# Editing a nanobody against a bacterial ArsR-type protein

The target is a bacterial HTH arsR-type domain-containing protein.

Target sequence: MTMVAGPPWDGLDKIIHVRARLGIVASLAARGAMSFGDLKETLEMSDGNLSVHVRTLEEAGYLEVTKEFVRRRPRTTMRLTTRGEQAFRDYVDCLESIVSPNNKR

Starting nanobody, numbered sequentially along the chain: EVQLLESGGGLVQPGGSLRLSCAASGRITILAMVAWFRQAPGKERELVSEINWEGNTYYADSVKGRFTISRDNSKNTLYLQMNSLKPEDTAVYYCNAFVVVRRRIGLYWGQGTLVTVSS

The two are predicted to dock like this:
């Protein structure tokens, strides 16, 4: 069911609706788990900038960070949580409803 | 498939103006969170300007007051008007956008357009 509600922007998740964080969430949704280095390269972000936004998403419960070893080298891997996956889907749905409030109706 | 294609670059004298365009093609529902980046030789790519869906804009301090970002959602096109150009603005300019297609969103880059500001 498509909802037509108040101001278009009220439904956009403010944690996701930041360029850097949308990039992180979208990348993880598309590719599954990614290392910090791969995500940094994909998004063209500095280490510091990426770290801040990863922490924000982790604190919101949208992603989880796992440390593991690959060939005796530490590797930090990020993936979306179930809550993060749902929040991302809701965000995209909200965007589409803003653009096409009467689409398909 | 979604593609972003920049145009409008070229050689211009200091103090001159250029208008860059970025046309998005493909089966696009929304062109969301669009931006211009630039990369000068030997430097890292940097954010120049951004416009979000609400229409809020951001400008890097080095271009504020001289550059204007805009978008035309009916044409899925992003623009950057560059006035009072300086040699330090010389760079390859890239458009970048989050594009929604059928409940999926992806991040896309154009191939870039070269702007050279030189006497």
């Amino acid at each position: 069911m498509t909802m037509v509600a108040g101001p278009p922007w009220d439904g956009l998740d403010k944690i996701i609706h930041v360029r850097a964080r949308l990039g992180i969430v979208a990348s993880l949704a598309a590719r599954g788990a990614m290392s910090f280095g791969d995500l940094k390269e994909t998004l063209e972000m500095s280490d510091g900038n990426l770290s801040v936004h990863v922490r924000t998403l982790e604190e919101a419960g949208y992603l989880e960070v796992t440390k593991e070893f690959v060939r005796r080298r530490p590797r930090t891997t990020m993936r979306l949580t179930t809550r993060g996956e749902q929040a991302f889907r809701d965000y995209v749905d909200c965007l589409e409803s803003i653009v096409s409030p009467n689409n398909k109706r | 498939e979604v593609q972003l294609l920049e145009s409008g670059g070229g050689l211009v004298q200091p103090g001159g103006s250029l208008r860059l365009s970025c046309a998005a093609s493909g089966r696009i529902t929304i062109l969301a969170m669009v931006a211009w980046f630039r990369q000068a030789p030997g430097k890292e790519r940097e954010l120049v300007s951004e416009i979000n869906w609400e229409g809020n804009t951001y400008y890097a301090d080095s271009v504020k007051g001289r550059f204007t970002i805009s978008r035309d959602n009916s044409k899925n096109t992003l623009y950057l008007q560059m006035n009072s150009l300086k040699p330090e603005d010389t760079a390859v300019y890239y458009c970048n956008a989050f594009v929604v297609v059928r409940r999926r969103i992806g991040l896309y880059w154009g191939q870039g357009t070269l702007v050279t500001v030189s006497s």

Every structure and outcome here is a computational prediction of the interface, and none is a laboratory measurement.

1. Can the binder's CDR3 take two polar side chains, F98E+V100N, where F98 rests on target R19, L22 and G23 and V100 touches target E96? Predicted binding is greatly reduced, and the starting design remains the current lead. The variant has no reliable docking position. Glutamate might have paired with R19, but losing nonpolar cover over L22 and G23 may matter more.

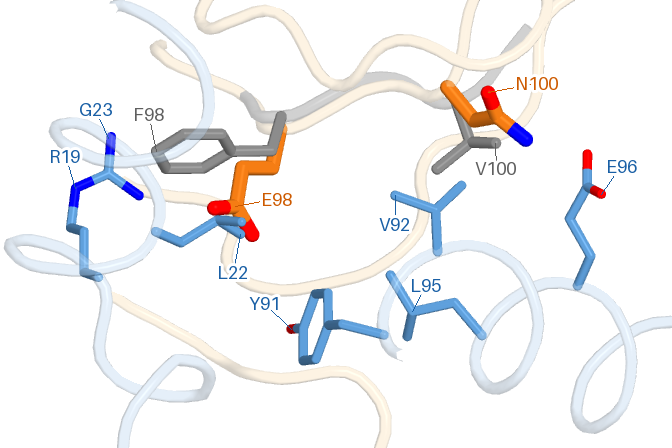
F98E+V100N laid onto the earlier pose near target R19, L22 and E96, with old side chains gray, new ones orange and target residues blue. Here and below, any dashes link polar atoms that lie close in one sampled model; only those that persist from model to model count as bonds in the text.

2. What does M33F+F98L do, given that M33 in CDR1 covers target H17, V18, R19 and L22, while F98 shares the last two? It is predicted to improve binding greatly, and both edits enter the current lead. Each new side chain keeps its predecessor's partners. Binder I105 additionally reaches target A26 and Y91, and binder L107 meets T42, though binder N96 loses its hydrogen bond to R19. Moving the ring from 98 to 33 may let the nanobody settle more closely.

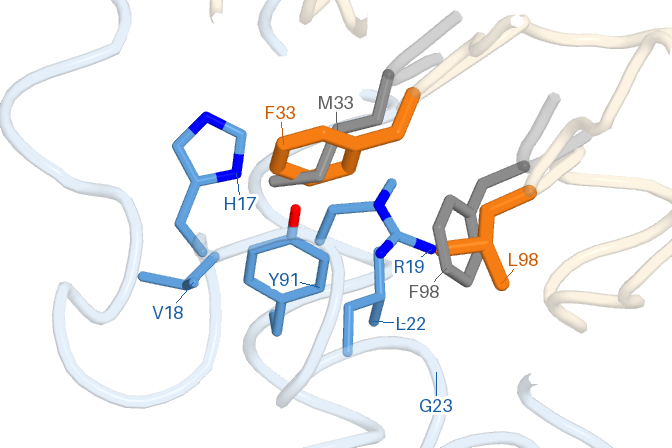
M33F+F98L beside target H17, V18, R19, L22 and G23.

3. How does T29N+F33Y+N52T+R104D fare, when binder T29 touches target E96, F33 covers the H17 to L22 patch, and N52 and R104 only graze H17 and V92? Predicted binding falls sharply, with no dependable placement of the binder. Burying a tyrosine hydroxyl at 33 could be costly, as could bringing aspartate near the target's acidic D93 and E96, but the four edits cannot be separated.

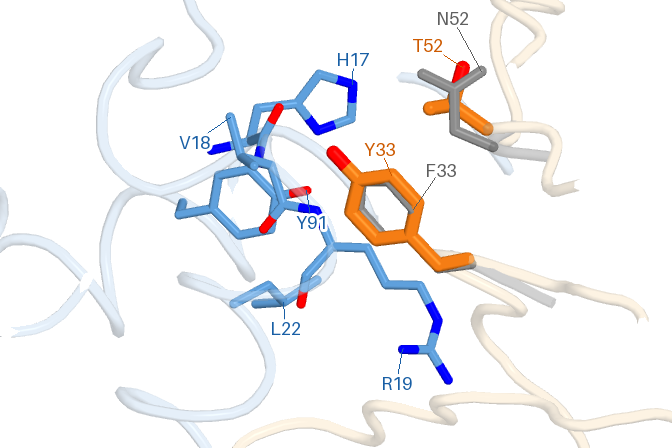
F33Y and N52T near target H17, V18, R19 and L22.

4. Is nonpolar character enough in I30L+L98P+I105V, where binder I30 meets target L95 and V99, L98 meets R19, L22 and G23, and I105 spans L22, A26, F88, Y91 and V92? The variant is predicted to impair binding severely, and its orientation is uncertain. Proline may distort the base of CDR3, while the shorter valine may underfill the broad hydrophobic site around 105.

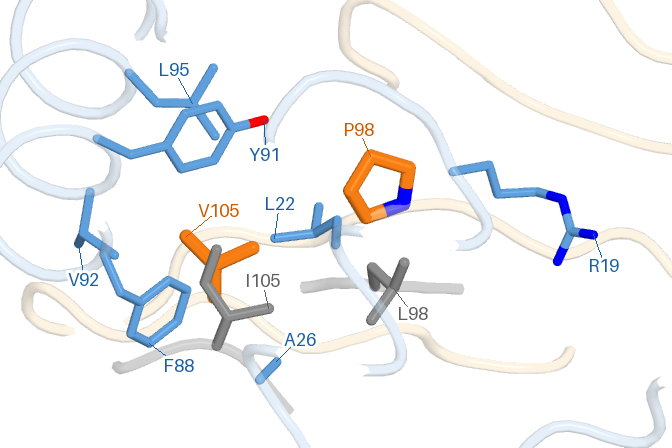
I105V and L98P among target R19, L22, A26, F88, Y91 and V92.

5. What follows from T29S+L98Y, which puts serine where the binder touches target E96 and tyrosine where it lies against R19, L22 and G23? Predicted binding is much reduced. Both new residues form hydrogen bonds, S29 to E96 and Y98 to the G23 backbone. However, binder R103 loses a salt bridge to E96, and I105 leaves A26 and Y91. Accommodating the tyrosine hydroxyl may shift CDR3, costing more than the added bonds return.

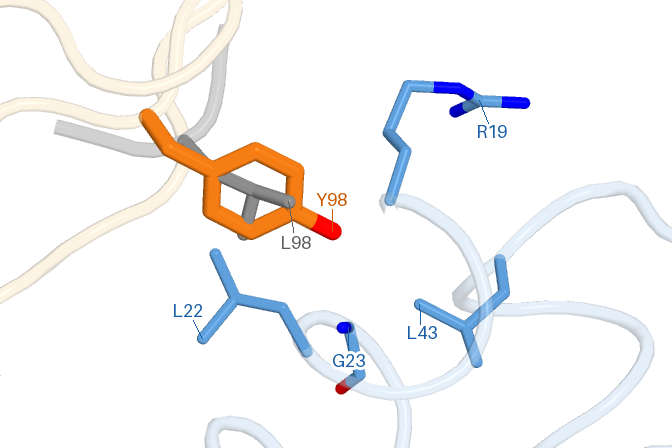
L98Y beside target R19, L22, G23 and L43.

6. Now consider N52D+W53F+Y58N+L98W. In CDR2, N52 grazes target H17, W53 touches I98 and V99, and Y58 has no lasting contact, while L98 occupies its site by G23. Which way does the prediction move? Predicted binding is improved, and all four edits join the current lead. D52 hydrogen-bonds to H17, and F53 nestles among target W9, L12, H17, L95 and I98, suggesting that the smaller ring fits a pocket tryptophan misses. W98 extends to A26, so bulk alone is not forbidden there, while N58 stays clear of the target. Binder N96 regains its bond to R19, although binder E50 loses a salt bridge to it.

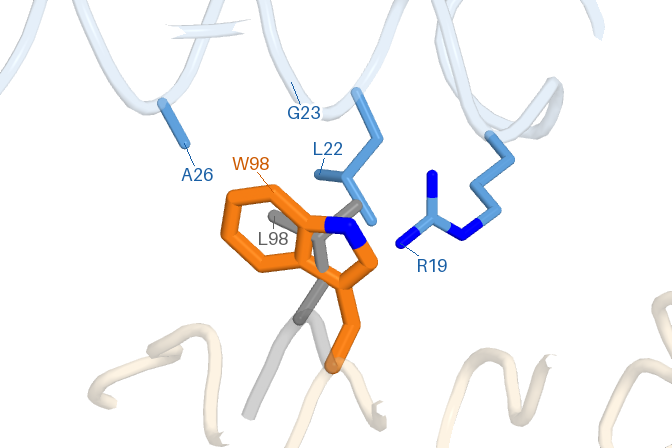
L98W against target R19, L22, G23 and A26.

7. What happens with E50V+N96G+R102G+L107Y, when binder E50, N96 and, faintly, L107 all touch target R19, and R102 brushes target E96? Predicted binding drops steeply, and no trustworthy complex emerges. The edits remove two polar partners of R19, which may leave its charge poorly satisfied. Two new glycines could also loosen CDR3.

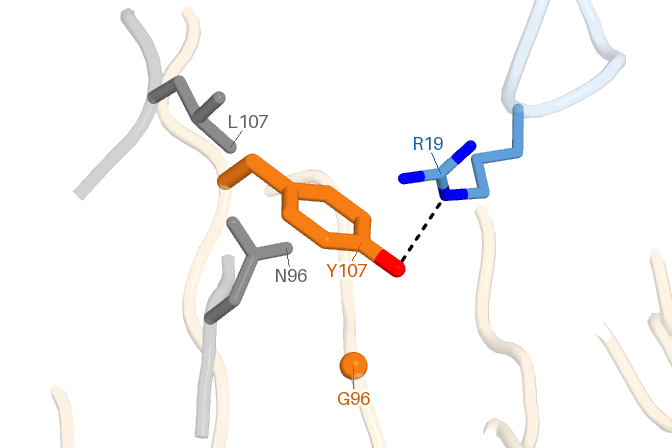
L107Y and N96G around target R19.

8. Does I30L+L107M matter, with binder I30 on target L95 and V99 and L107 only skimming R19? Predicted binding is essentially unchanged, so neither edit is kept here. L30 holds the same partners, and M107 just brushes T42. Binder R45 loses its salt bridge to E44 and W98 leaves R19, with little net effect. The L95 and V99 surface seems to accept either leucine or isoleucine.

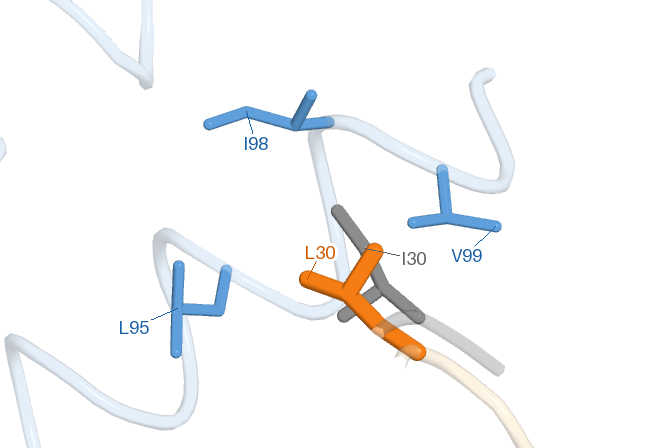
I30L next to target L95, I98 and V99.

9. How about D52Y+E54V+N96D+R102E, which alters the binder's hydrogen bonds from D52 to target H17, E54 to W9 and N96 to R19, plus the light touch of R102 on E96? This set is predicted to impair binding heavily. D96 gains a salt bridge to R19, but Y52 and V54 touch their partners without hydrogen bonding, and binder F53 loses L12 and H17. The bulky tyrosine may push CDR2 out of its pocket, and E102 brings a like charge toward target E96.

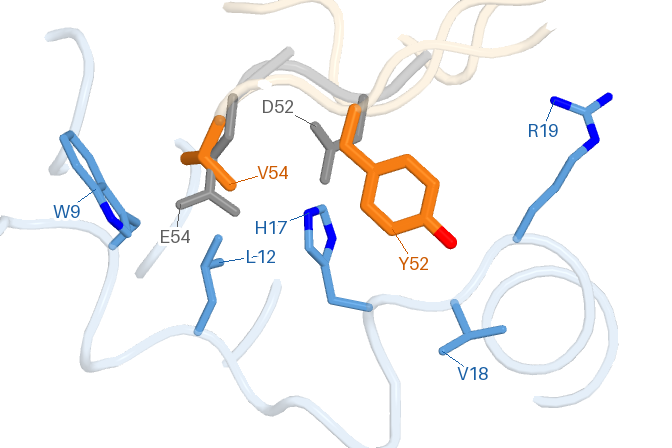
E54V and D52Y near target W9, L12 and H17.

10. What is the effect of D52L+F53W, where binder D52 bonds to target H17 and F53 sits among W9, L12, H17, L95 and I98? Predicted binding is reduced. L52 touches H17 but cannot hydrogen-bond through its side chain, and W53 returns to I98 and V99, as in the starting design. New links from binder E50 to R19 and E54 to H17 do not compensate. This supports the idea that D52 and F53 contributed to the gain in variant 6.

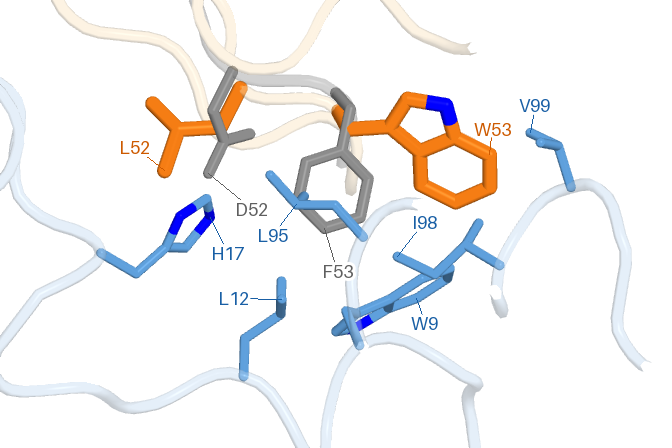
F53W and D52L by target W9, L12, H17, I98 and V99.

11. What comes of F53Y+E54D+W98G, with binder F53 in that same pocket, E54 bonded to target W9, and W98 across R19, L22, G23 and A26? A large loss of binding is predicted. Y53 retains only I98, D54 touches W9 without the hydrogen bond, and G98 makes no steady contact. Binder F33 also slips off H17 and V18. Two hydrophobic anchors are probably compromised at once.

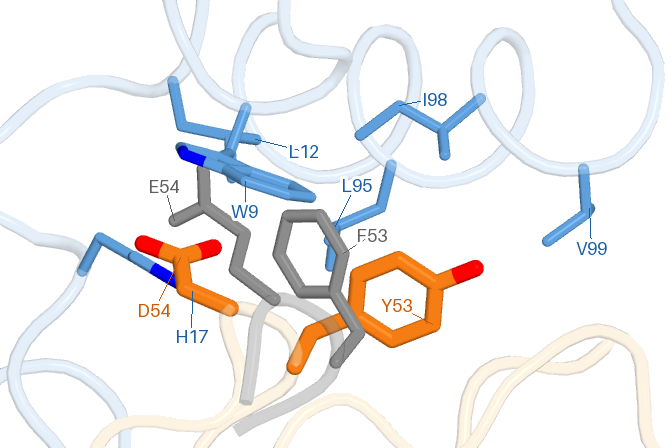
F53Y and E54D near target W9, L12, H17, L95 and I98.

12. Where does I30L+E54Q+W98L take the design, given that binder I30 touches target L95 and V99, E54 bonds to W9, and W98 reaches from R19 to A26? Predicted binding is improved, and the current lead takes all three edits. L30 keeps its partners, Q54 only grazes L12 and H17, and L98 covers R19, L22 and G23. Binder I105 regains A26 and E50 its salt bridge to R19, while binder T29 leaves E96 and N96 loses its bond to R19. Since I30L was part of a neutral pair in variant 8, the gain more likely comes from 54 or 98, perhaps because leucine leaves room for I105.

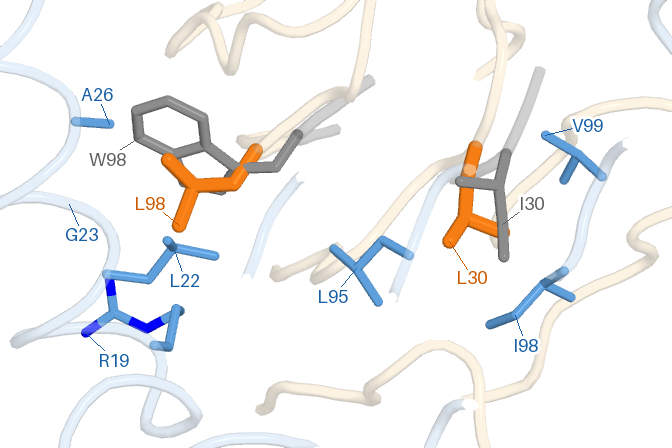
W98L and I30L with target R19, L22, G23, A26, L95 and V99.

13. What do three rings bring in L30F+R103Y+R104Y? Binder L30 lies on target L95 and V99, R104 grazes V92, and R103 forms a salt bridge to D93 and a backbone hydrogen bond to E96. The variant is predicted to impair binding markedly. F30 and Y104 keep the old contacts, but Y103 merely brushes V92 and E96, and binder V100 leaves L95. Losing the positive charge that faces this acidic stretch of helix is the likeliest cause.

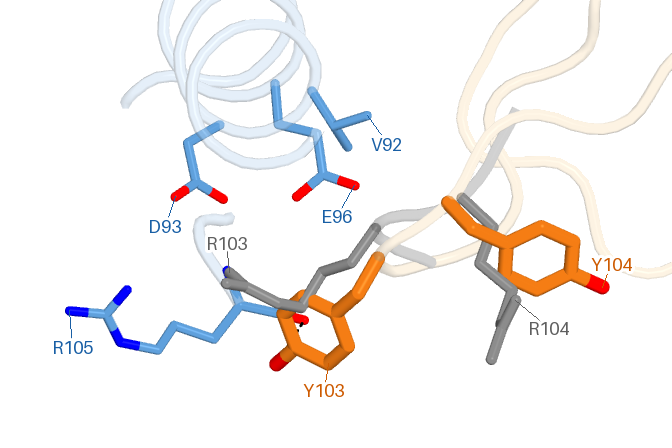
R103Y and R104Y near target V92, D93, E96 and R105.

14. How does A35D+L107T compare, when binder A35 lies at the edge of target R19 and L107 now rests on T42 and L43? Predicted binding is far lower. D35 does form a salt bridge with R19, but T107 has no stable contact, binder L98 leaves G23, and V100 leaves L95 and E96. As in variant 9, an extra acid at R19 does not offset losses elsewhere. Burying that charge, or shortening 107, may unseat CDR3.

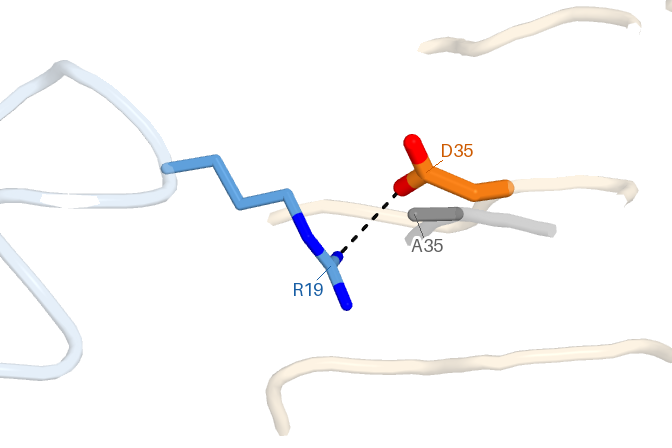
A35D beside target R19.

15. Can the binder's hydrophobic residues be resized with F33L+L98V+I105Y, where F33, L98 and I105 all converge on target L22? Predicted binding is strongly reduced, and the binder finds no convincing position. Smaller residues at 33 and 98 may leave gaps, while tyrosine may crowd the site by A26, F88 and V92. Shape appears to matter as well as hydrophobicity.

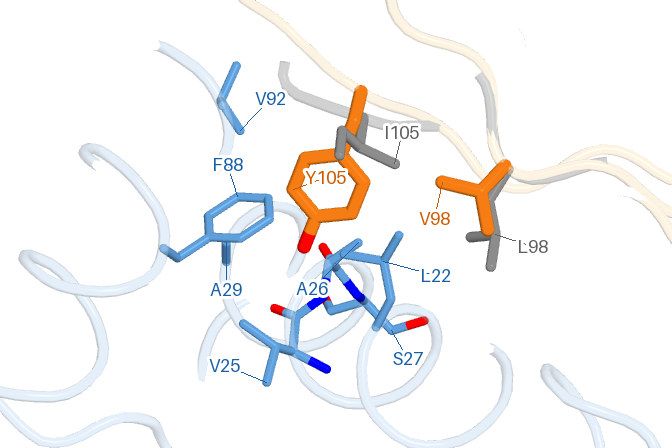
I105Y and L98V laid onto the earlier pose near target L22, A26, F88 and V92.

16. What if bulk moves along CDR1 with A32M+F33G, where binder A32 lightly touches target H17, L22 and L95, and F33 covers H17, V18, R19 and L22? This is predicted to impair binding greatly, leaving the arrangement of the complex unresolved. Glycine removes a central ring, and methionine next door may be crowded rather than able to replace it.

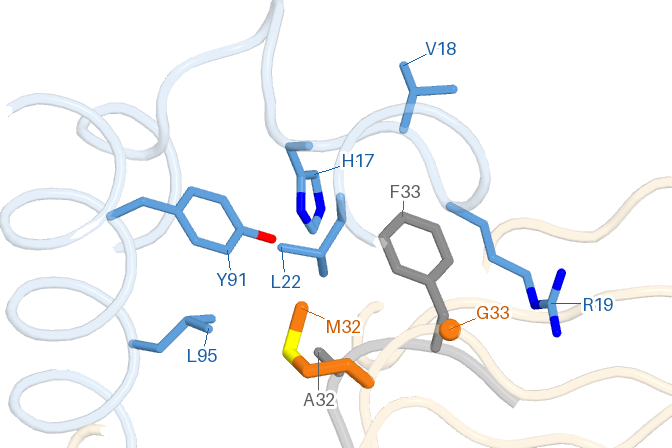
F33G and A32M near target H17, V18, R19, L22 and L95.

The best design overall is variant 12, which differs from the start by I30L+M33F+N52D+W53F+E54Q+Y58N+F98L. Its interface is modelled with confidence, and its predicted binding is greatly improved over the start.

Final sequence: EVQLLESGGGLVQPGGSLRLSCAASGRITLLAFVAWFRQAPGKERELVSEIDFQGNTNYADSVKGRFTISRDNSKNTLYLQMNSLKPEDTAVYYCNALVVVRRRIGLYWGQGTLVTVSS

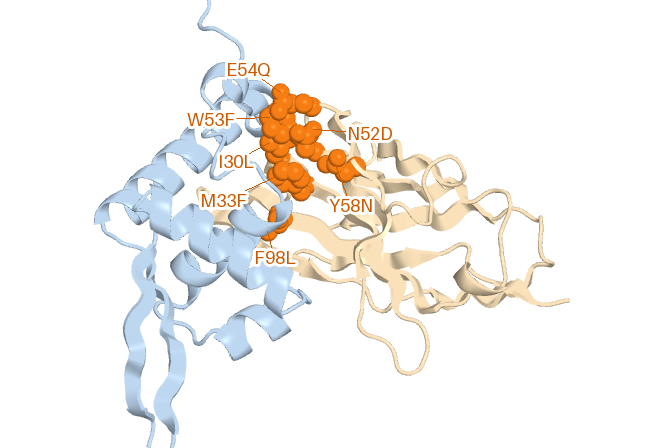
The whole final complex, with the target pale blue, the binder pale orange and side chains that differ from the start as orange spheres.

Because every variant combines edits, preferences at single positions are inferences. The predictions favor a closely fitted hydrophobic center around target L22: phenylalanine at binder 33, leucine at 98 (with tryptophan also workable), and isoleucine at 105, reaching A26, F88, Y91 and V92. Around it, they favor phenylalanine at 53 against target L12, H17, L95 and I98, leucine or isoleucine at 30 against L95 and V99, and valine at 100 by L95 and E96. Binder L107 supplies further contact with T42 and L43.

For polar contacts, the predictions favor binder E50 with target R19, D52 with H17, R103 with D93 and E96, and framework R45 with E44. They argue against glycine or tyrosine at 33 and 98, tyrosine or tryptophan at 53, resizing 105, and removing the charge at 103. An added hydrogen bond or salt bridge does not appear worth having if the surrounding hydrophobic contacts loosen.